Designing a nanobody against a Campylobacter YolD-like protein

Target, the YolD-like protein (possibly one domain of it): MKNDRAKIFSSFNPLSTLSKALREQERQASQKLEIDEAKAYENLEILSTLKPGDNISLTYHDGFDCIHLSGLTTQINLKLQKINIAKTEINFNDIYDITKNS

Starting nanobody, numbered sequentially along the chain: QVQLQESGGGLVQAGGSLRLSCAASAAAFILYNMGWYRQAPGKERAAAAAAYPDGNTYAADSVKGRFTISRDNAKNTVYLQMNSLKPEDTAVYYCAAEARLGYGLKYWGQGTQVTVSS

The predicted pose of the binder on its target:
Amino acid sequence: MKNDRAKIFSSFNPLSTLSKALREQERQASQKLEIDEAKAYENLEILSTLKPGDNISLTYHDGFDCIHLSGLTTQINLKLQKINIAKTEINFNDIYDITKNS
Amino acid sequence: QVQLQESGGGLVQAGGSLRLSCAASAAAFILYNMGWYRQAPGKERAAAAAAYPDGNTYAADSVKGRFTISRDNAKNTVYLQMNSLKPEDTAVYYCAAEARLGYGLKYWGQGTQVTVSS
Repeated sequence: MKNDRAKIFSSFNPLSTLSKALREQERQASQKLEIDEAKAYENLEILSTLKPGDNISLTYHDGFDCIHLSGLTTQINLKLQKINIAKTEINFNDIYDITKNS
Repeated sequence: QVQLQESGGGLVQAGGSLRLSCAASAAAFILYNMGWYRQAPGKERAAAAAAYPDGNTYAADSVKGRFTISRDNAKNTVYLQMNSLKPEDTAVYYCAAEARLGYGLKYWGQGTQVTVSS
């Protein structure tokens, strides 16, 4: 009787939502890059100059991991602070590093 | 990095108006949250108004309807129009610039004194 109730609750994966939330917090904390003020300032200046078609490389946090992307910008929204590279939309606040490729 | 210079403070009678200006030395000015904070004698510095890159603004309840913030992105300048001034508005007013980009950036001006006499 006790085992049947425990199995019913444990066989519903009660960790699917809670465990995911804990993993996201741990990932975000463990993946948070420490960049200095000078680098943050440089990133902001580059972002303010971007136009569709610019070739860029960037590193950003996607909510889980630190991801590196390179490619052509397809859309820049300075008002909403978002950039699109191919199929990926990235918030400026999530960017750790960005450079223009020459 | 960013330097902020306030101007327009001074002495004014209650019911009067002042317009504060803050010139910013920031190439990416359009990406900063711009704001005005104030610190009255013996009190903590508190937010009075803010202007965001998306065009939205904020005003503290104590100044709502009397203070209007605006920004001119072409001139890298933010303004605070202060109307119907009260003696309790007496404070040092600080311009602030903030950006959240992987690392919080926050810069302060030196402050400008506003004194409202009864």

All structures and effects described here are computed predictions, judged at the interface, and none has been measured.

1. What happens when the binder takes P53N in CDR2 and Y103S in CDR3? Result: The mutant is computed to be strongly unfavorable. In the parent sequence, P53 only grazes target K79 and Q81, while Y103 rests against target I35, E37 and A40. Serine gives up that broad ring, but the mutant has no reliable pose to show which swap matters.

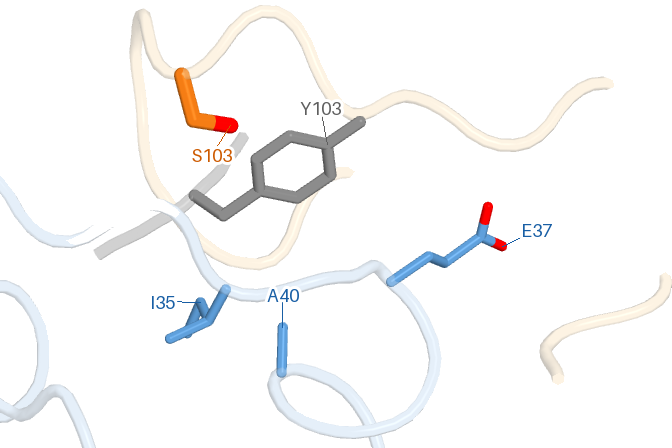
Y103S laid onto the parent pose near target I35, E37 and A40, with the old side chain gray, the new one orange and target residues blue. Each close-up shows one of several predicted models, with close polar atoms joined by dashes; the text counts only contacts that most of the models share.

2. How does the binder fare with L101M and L105W in CDR3? Result: This pair is computed to be highly unfavorable. L101 lies against target N43, L44, L47 and F92, and L105 against target E37, A40 and Y41. Flexible methionine and bulky tryptophan may fit these surfaces less well than leucine, though no dependable pose emerges to confirm it.

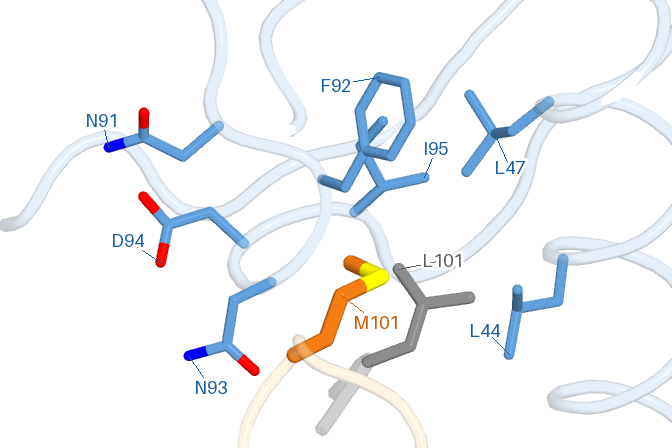
L101M laid onto the parent pose, with target L44, L47, F92 and N93 among the residues drawn.

3. What do the binder's CDR3 swaps L105V and Y107D do? Result: Their effect is computed to be very unfavorable, and the pose is uncertain. Valine may be too short to cover target E37, A40 and Y41 as L105 does. Y107 only brushes target E37 and Y41, but aspartate there could be repelled by the glutamate.

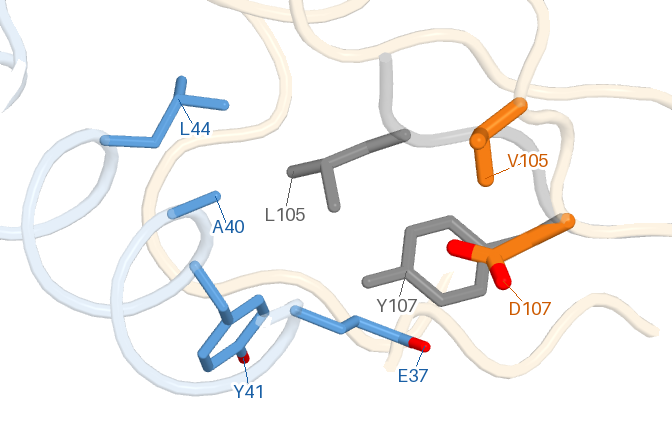
L105V and Y107D laid onto the parent pose beside target E37, A40, Y41 and L44.

4. What comes of pairing P53N with Y103G in the binder? Result: The mutant is computed to be about neutral, and the parent sequence stays. In a shifted pose, N53 hydrogen-bonds to target Q81 and the backbone of target L78, while G103 merely skims target E34. Binder L101 gains target A40, and binder A28 loses target E45. The gains and losses may roughly cancel.

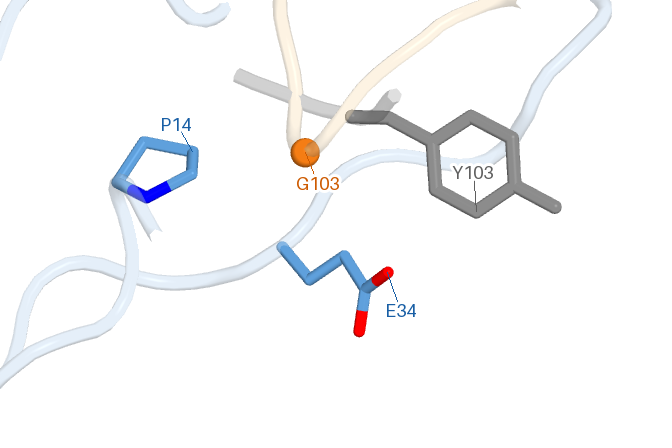
Y103G, with the old binder laid onto the new pose, near target P14 and E34.

5. What does the binder's Y103S do alone? Result: It is computed to make little difference and is not kept. Serine gives up the ring's packing on target I35, E37 and A40, retaining only a light touch on target E34 and I35. Binder L101 picks up target A40, which may compensate. This swap alone therefore does not account for mutant 1.

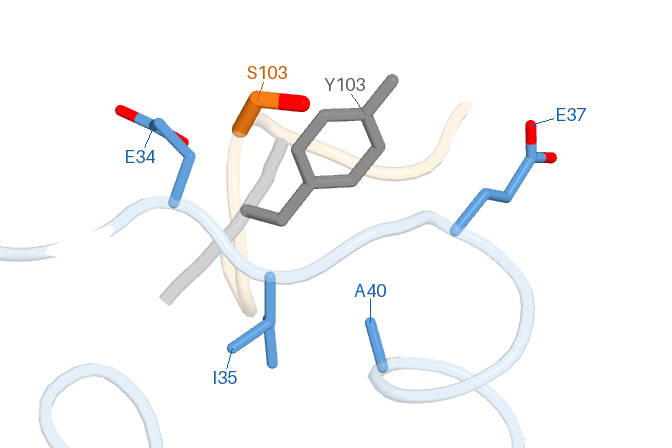
Y103S beside target E34, I35, E37 and A40.

6. How do A27H and Y32I in the binder's CDR1 fare? Result: Together they are computed to be unfavorable. A27 sits at the fringe of target E45 and S48, and Y32 leans on target L44. Histidine might crowd that helix, or isoleucine might cover L44 less well than a ring, but without a trustworthy pose both ideas remain guesses.

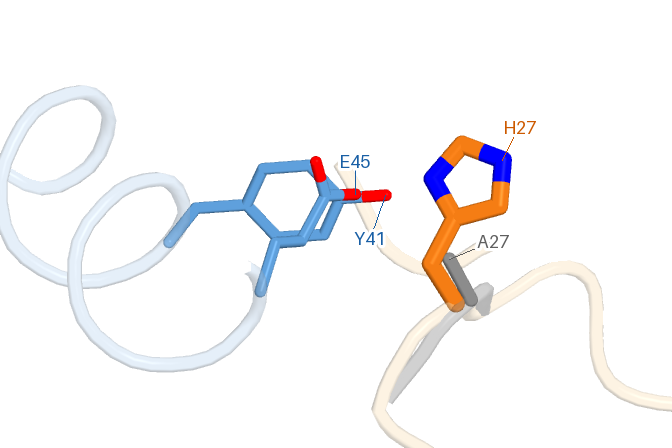
A27H laid onto the parent pose near target Y41 and E45.

7. What is the effect of G104L in the binder's CDR3? Result: The swap is computed to be favorable and joins the parent sequence. Neither glycine nor leucine makes lasting contact with the target here. The pose shifts and binder L31 loses its packing on target Q81, so the contacts do not explain the gain. Replacing a flexible glycine may steady the loop.

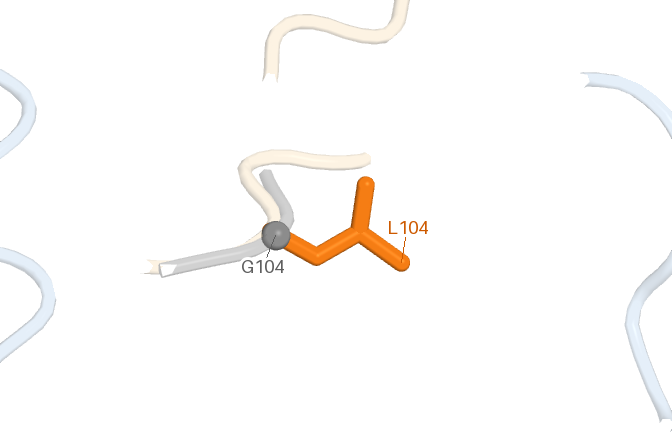
G104L, with the old binder laid onto the new pose and no target residue near enough to draw.

8. What follows from the binder's Y58W in CDR2 and L105T in CDR3? Result: The outcome is computed to be strongly unfavorable, with no reliable pose. Y58 has no persistent target contact in the parent sequence, whereas L105 covers target E37 and A40. That makes the shorter, more polar threonine the likelier cause, although the swaps are not separated.

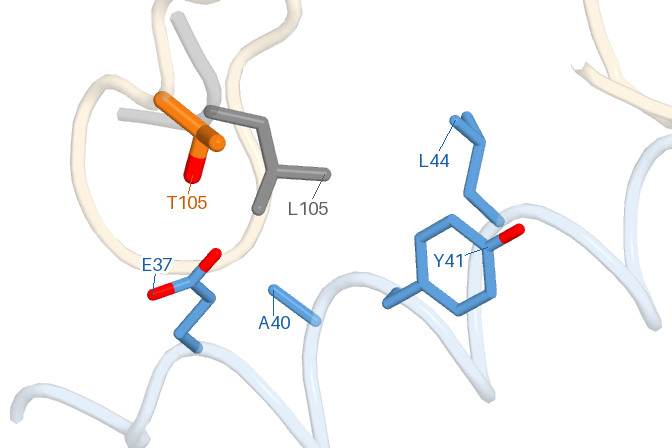
L105T laid onto the parent pose beside target E37, A40, Y41 and L44.

9. How does the binder respond to L31W in CDR1? Result: Tryptophan is computed to be unfavorable here. Like leucine, it meets target L44, S48, L78 and F92, and it also reaches target I76. Binder P53 gains target L78, and binder R100 gains target N93. However, the hydrogen bond from the backbone of position 31 to target Q81 disappears, suggesting that the larger ring displaces the loop.

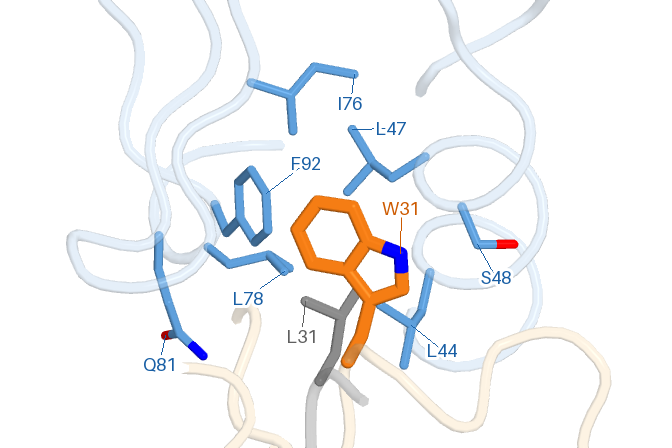
L31W among target L44, L47, S48, I76, L78, Q81 and F92.

10. What do Y103S and K106H in the binder's CDR3 do together? Result: The combination is computed to be unfavorable. S103 stays against target I35 and hydrogen-bonds to its backbone, but gives up target D36 and E37. H106 meets target R5, where lysine grazed target F9 and S10. Binder Y52 and R100 gain target F9 and N93, respectively, while binder Q1 leaves target Y41. These mixed changes point to no clear cause.

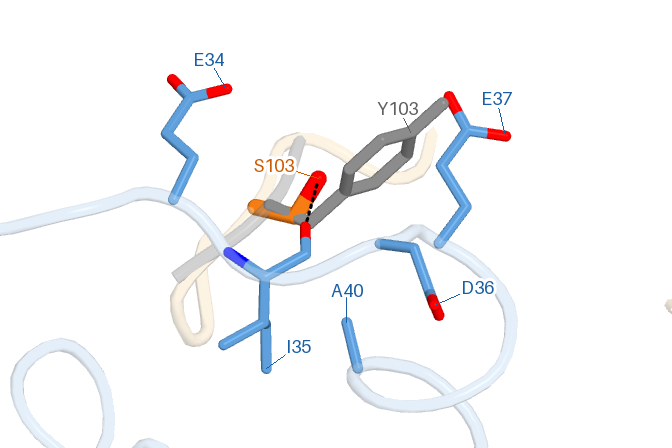
Y103S beside target E34, I35, D36, E37 and A40.

11. What happens with the binder's P53N and K106R? Result: This mutant is computed to be favorable, and both swaps enter the parent sequence. Where proline scarcely reached target Q81, the asparagine amide hydrogen-bonds to it and to the backbone of target L78. R106 remains peripheral, near target F9 and S11, and binder Q1 loses target Y41. The new bonds plausibly help, but mutants 1 and 4 show that N53 does not ensure a gain.

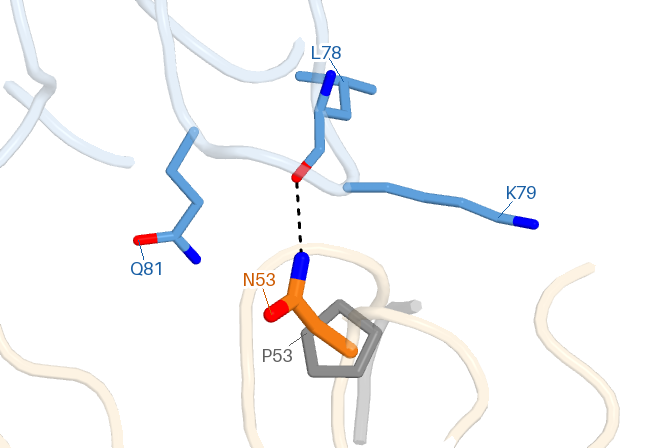
P53N next to target L78, K79 and Q81.

12. How does the binder fare with Y32F and L105Q? Result: The pair is computed to be highly unfavorable and yields no dependable pose. Phenylalanine keeps the kind of ring that Y32 lays on target L44. Glutamine is the bigger chemical change, putting a polar amide where L105 covers target E37 and A40, so it is the more natural suspect.

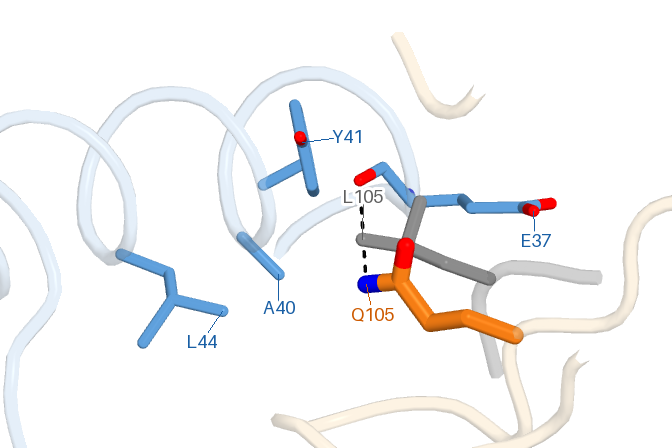
L105Q beside target E37, A40, Y41 and L44.

13. What is the effect of A28G and L101G in the binder? Result: It is computed to be very unfavorable. G28 leaves target L44 and E45 and only skims target S48. G101 hovers near target L44 and F92, which leucine pressed against. Binder A27 gains target E45, but binder Y32 loses target L44 and binder N53 loses its bond to target Q81. Uncovering the hydrophobic patch is probably costly.

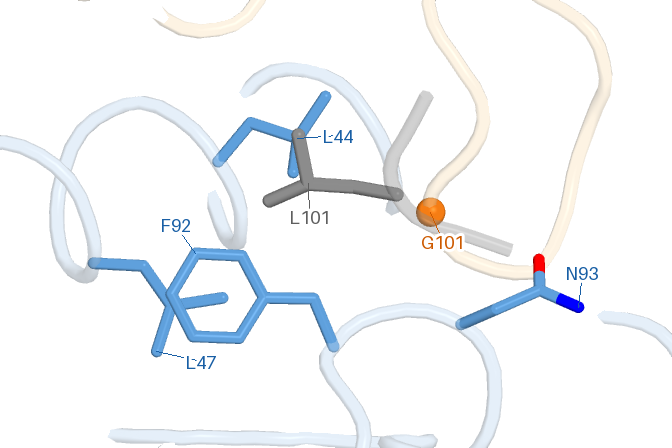
L101G near target L44, L47, F92 and N93.

14. What do A28D and Y32D in the binder's CDR1 do? Result: The mutant is computed to be strongly unfavorable, and its pose is unresolved. Both original residues touch target L44, and A28 also touches target E45. Aspartates would put negative charge against a hydrophobic side chain and beside a glutamate, a likely mismatch.

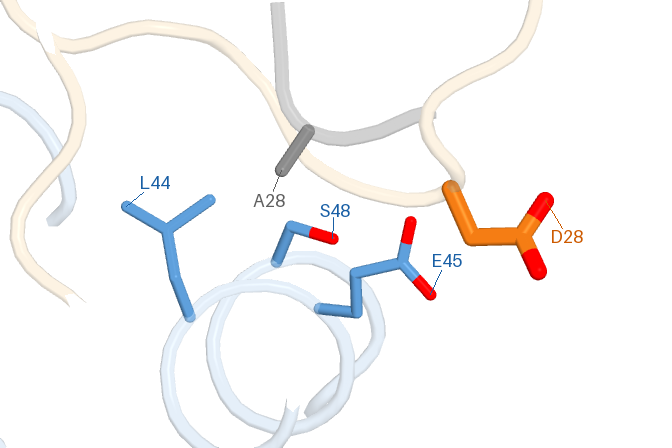
A28D laid onto the parent pose near target L44, E45 and S48.

15. What comes of combining Y32W and Y103S in the binder? Result: These swaps are computed to be unfavorable together. W32 keeps target L44 and adds target Y41. S103 holds target I35, bonding to its backbone, but releases target D36, E37 and A40. Binder N53 and G102 gain bonds to the backbone at target K79 and I35, respectively, while binder L31 loses target S48 and N53 loses target Q81. The lost packing may outweigh these gains.

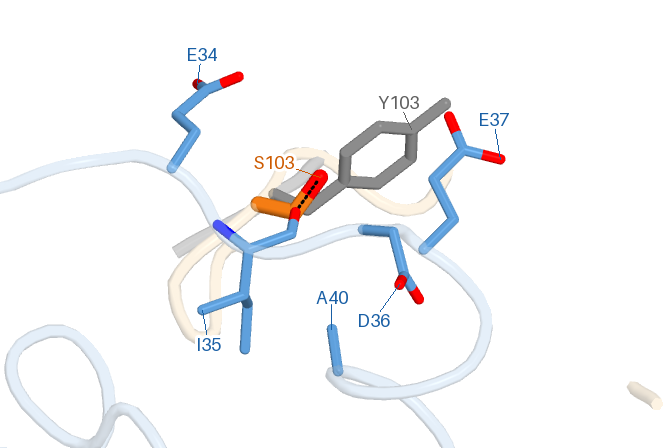
Y103S with target E34, I35, D36, E37 and A40 around it.

16. How do the binder's CDR1 swaps A28I and G35T fare? Result: Their effect is computed to be highly unfavorable, with no reliable pose. A28 sits against target L44 and E45, and G35 just reaches target F9. Both swaps put a branched side chain in place of a very small residue, so either could cause crowding.

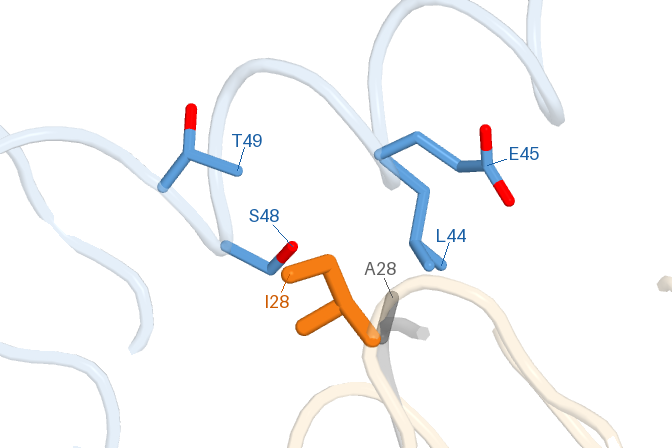
A28I laid onto the parent pose near target L44, E45, S48 and T49.

17. What happens when the binder takes A28G and Y32W? Result: The pair is computed to be favorable, and both are kept. G28 only grazes target L44 and S48, while W32 spans target Y41 and L44. Binder V2 and A27 also settle against Y41, with A27 adding a hydrogen bond from its backbone. Binder A50 loses target F9, and binder N53 loses its bond to target Q81. Glycine may let the loop rearrange around the larger ring. Each swap also appears in an unfavorable mutant, so neither earns the credit alone.

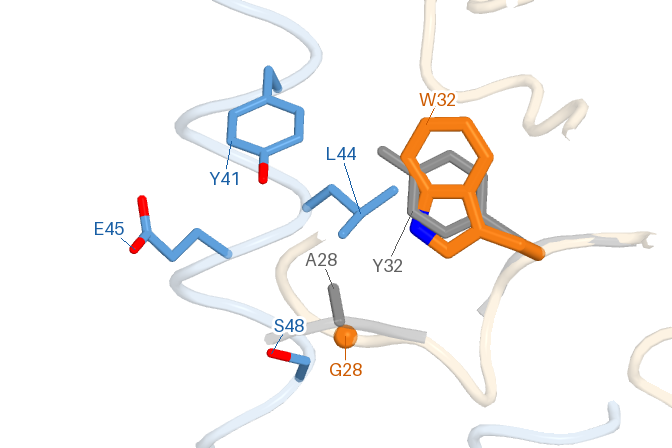
Y32W and A28G beside target Y41, L44, E45 and S48.

Mutant 17 is the best design overall, carrying A28G, Y32W, P53N, G104L and K106R. It is computed to be far more favorable than the start, with moderate confidence in the predicted interface.

Final sequence: QVQLQESGGGLVQAGGSLRLSCAASAAGFILWNMGWYRQAPGKERAAAAAAYNDGNTYAADSVKGRFTISRDNAKNTVYLQMNSLKPEDTAVYYCAAEARLGYLLRYWGQGTQVTVSS

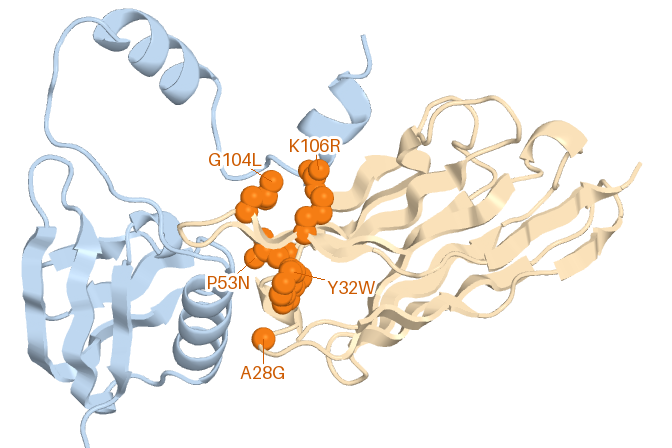
The whole final complex, with the target pale blue, the binder pale orange and side chains that differ from the start as orange spheres.

The predictions favor a binder that covers the target's hydrophobic patch at L44, L78 and F92 and the helix face at E37, A40 and Y41. Leucines at binder positions 31, 101 and 105 do much of this. Leucine at 31 is preferred to tryptophan and keeps a backbone bond to target Q81. Every mutant that changes 101 or 105 is strongly unfavorable, though each carries a second swap. In the final model, target I8 and F9 also rest against binder residues including Y37, Y52 and Y58.

Around this core, the predictions favor tryptophan at binder 32 paired with glycine at 28, asparagine at 53 to bond with the target L78 backbone (tested favorably with arginine at 106), and leucine at 104, whose effect appears indirect. Binder Y103 is worth keeping against target I35, E37 and A40: serine there is neutral alone but unfavorable in every pairing tried. The predictions argue against acidic residues facing target L44 and E45, added bulk at binder 28 or 31, and smaller or polar replacements for the contacting leucines.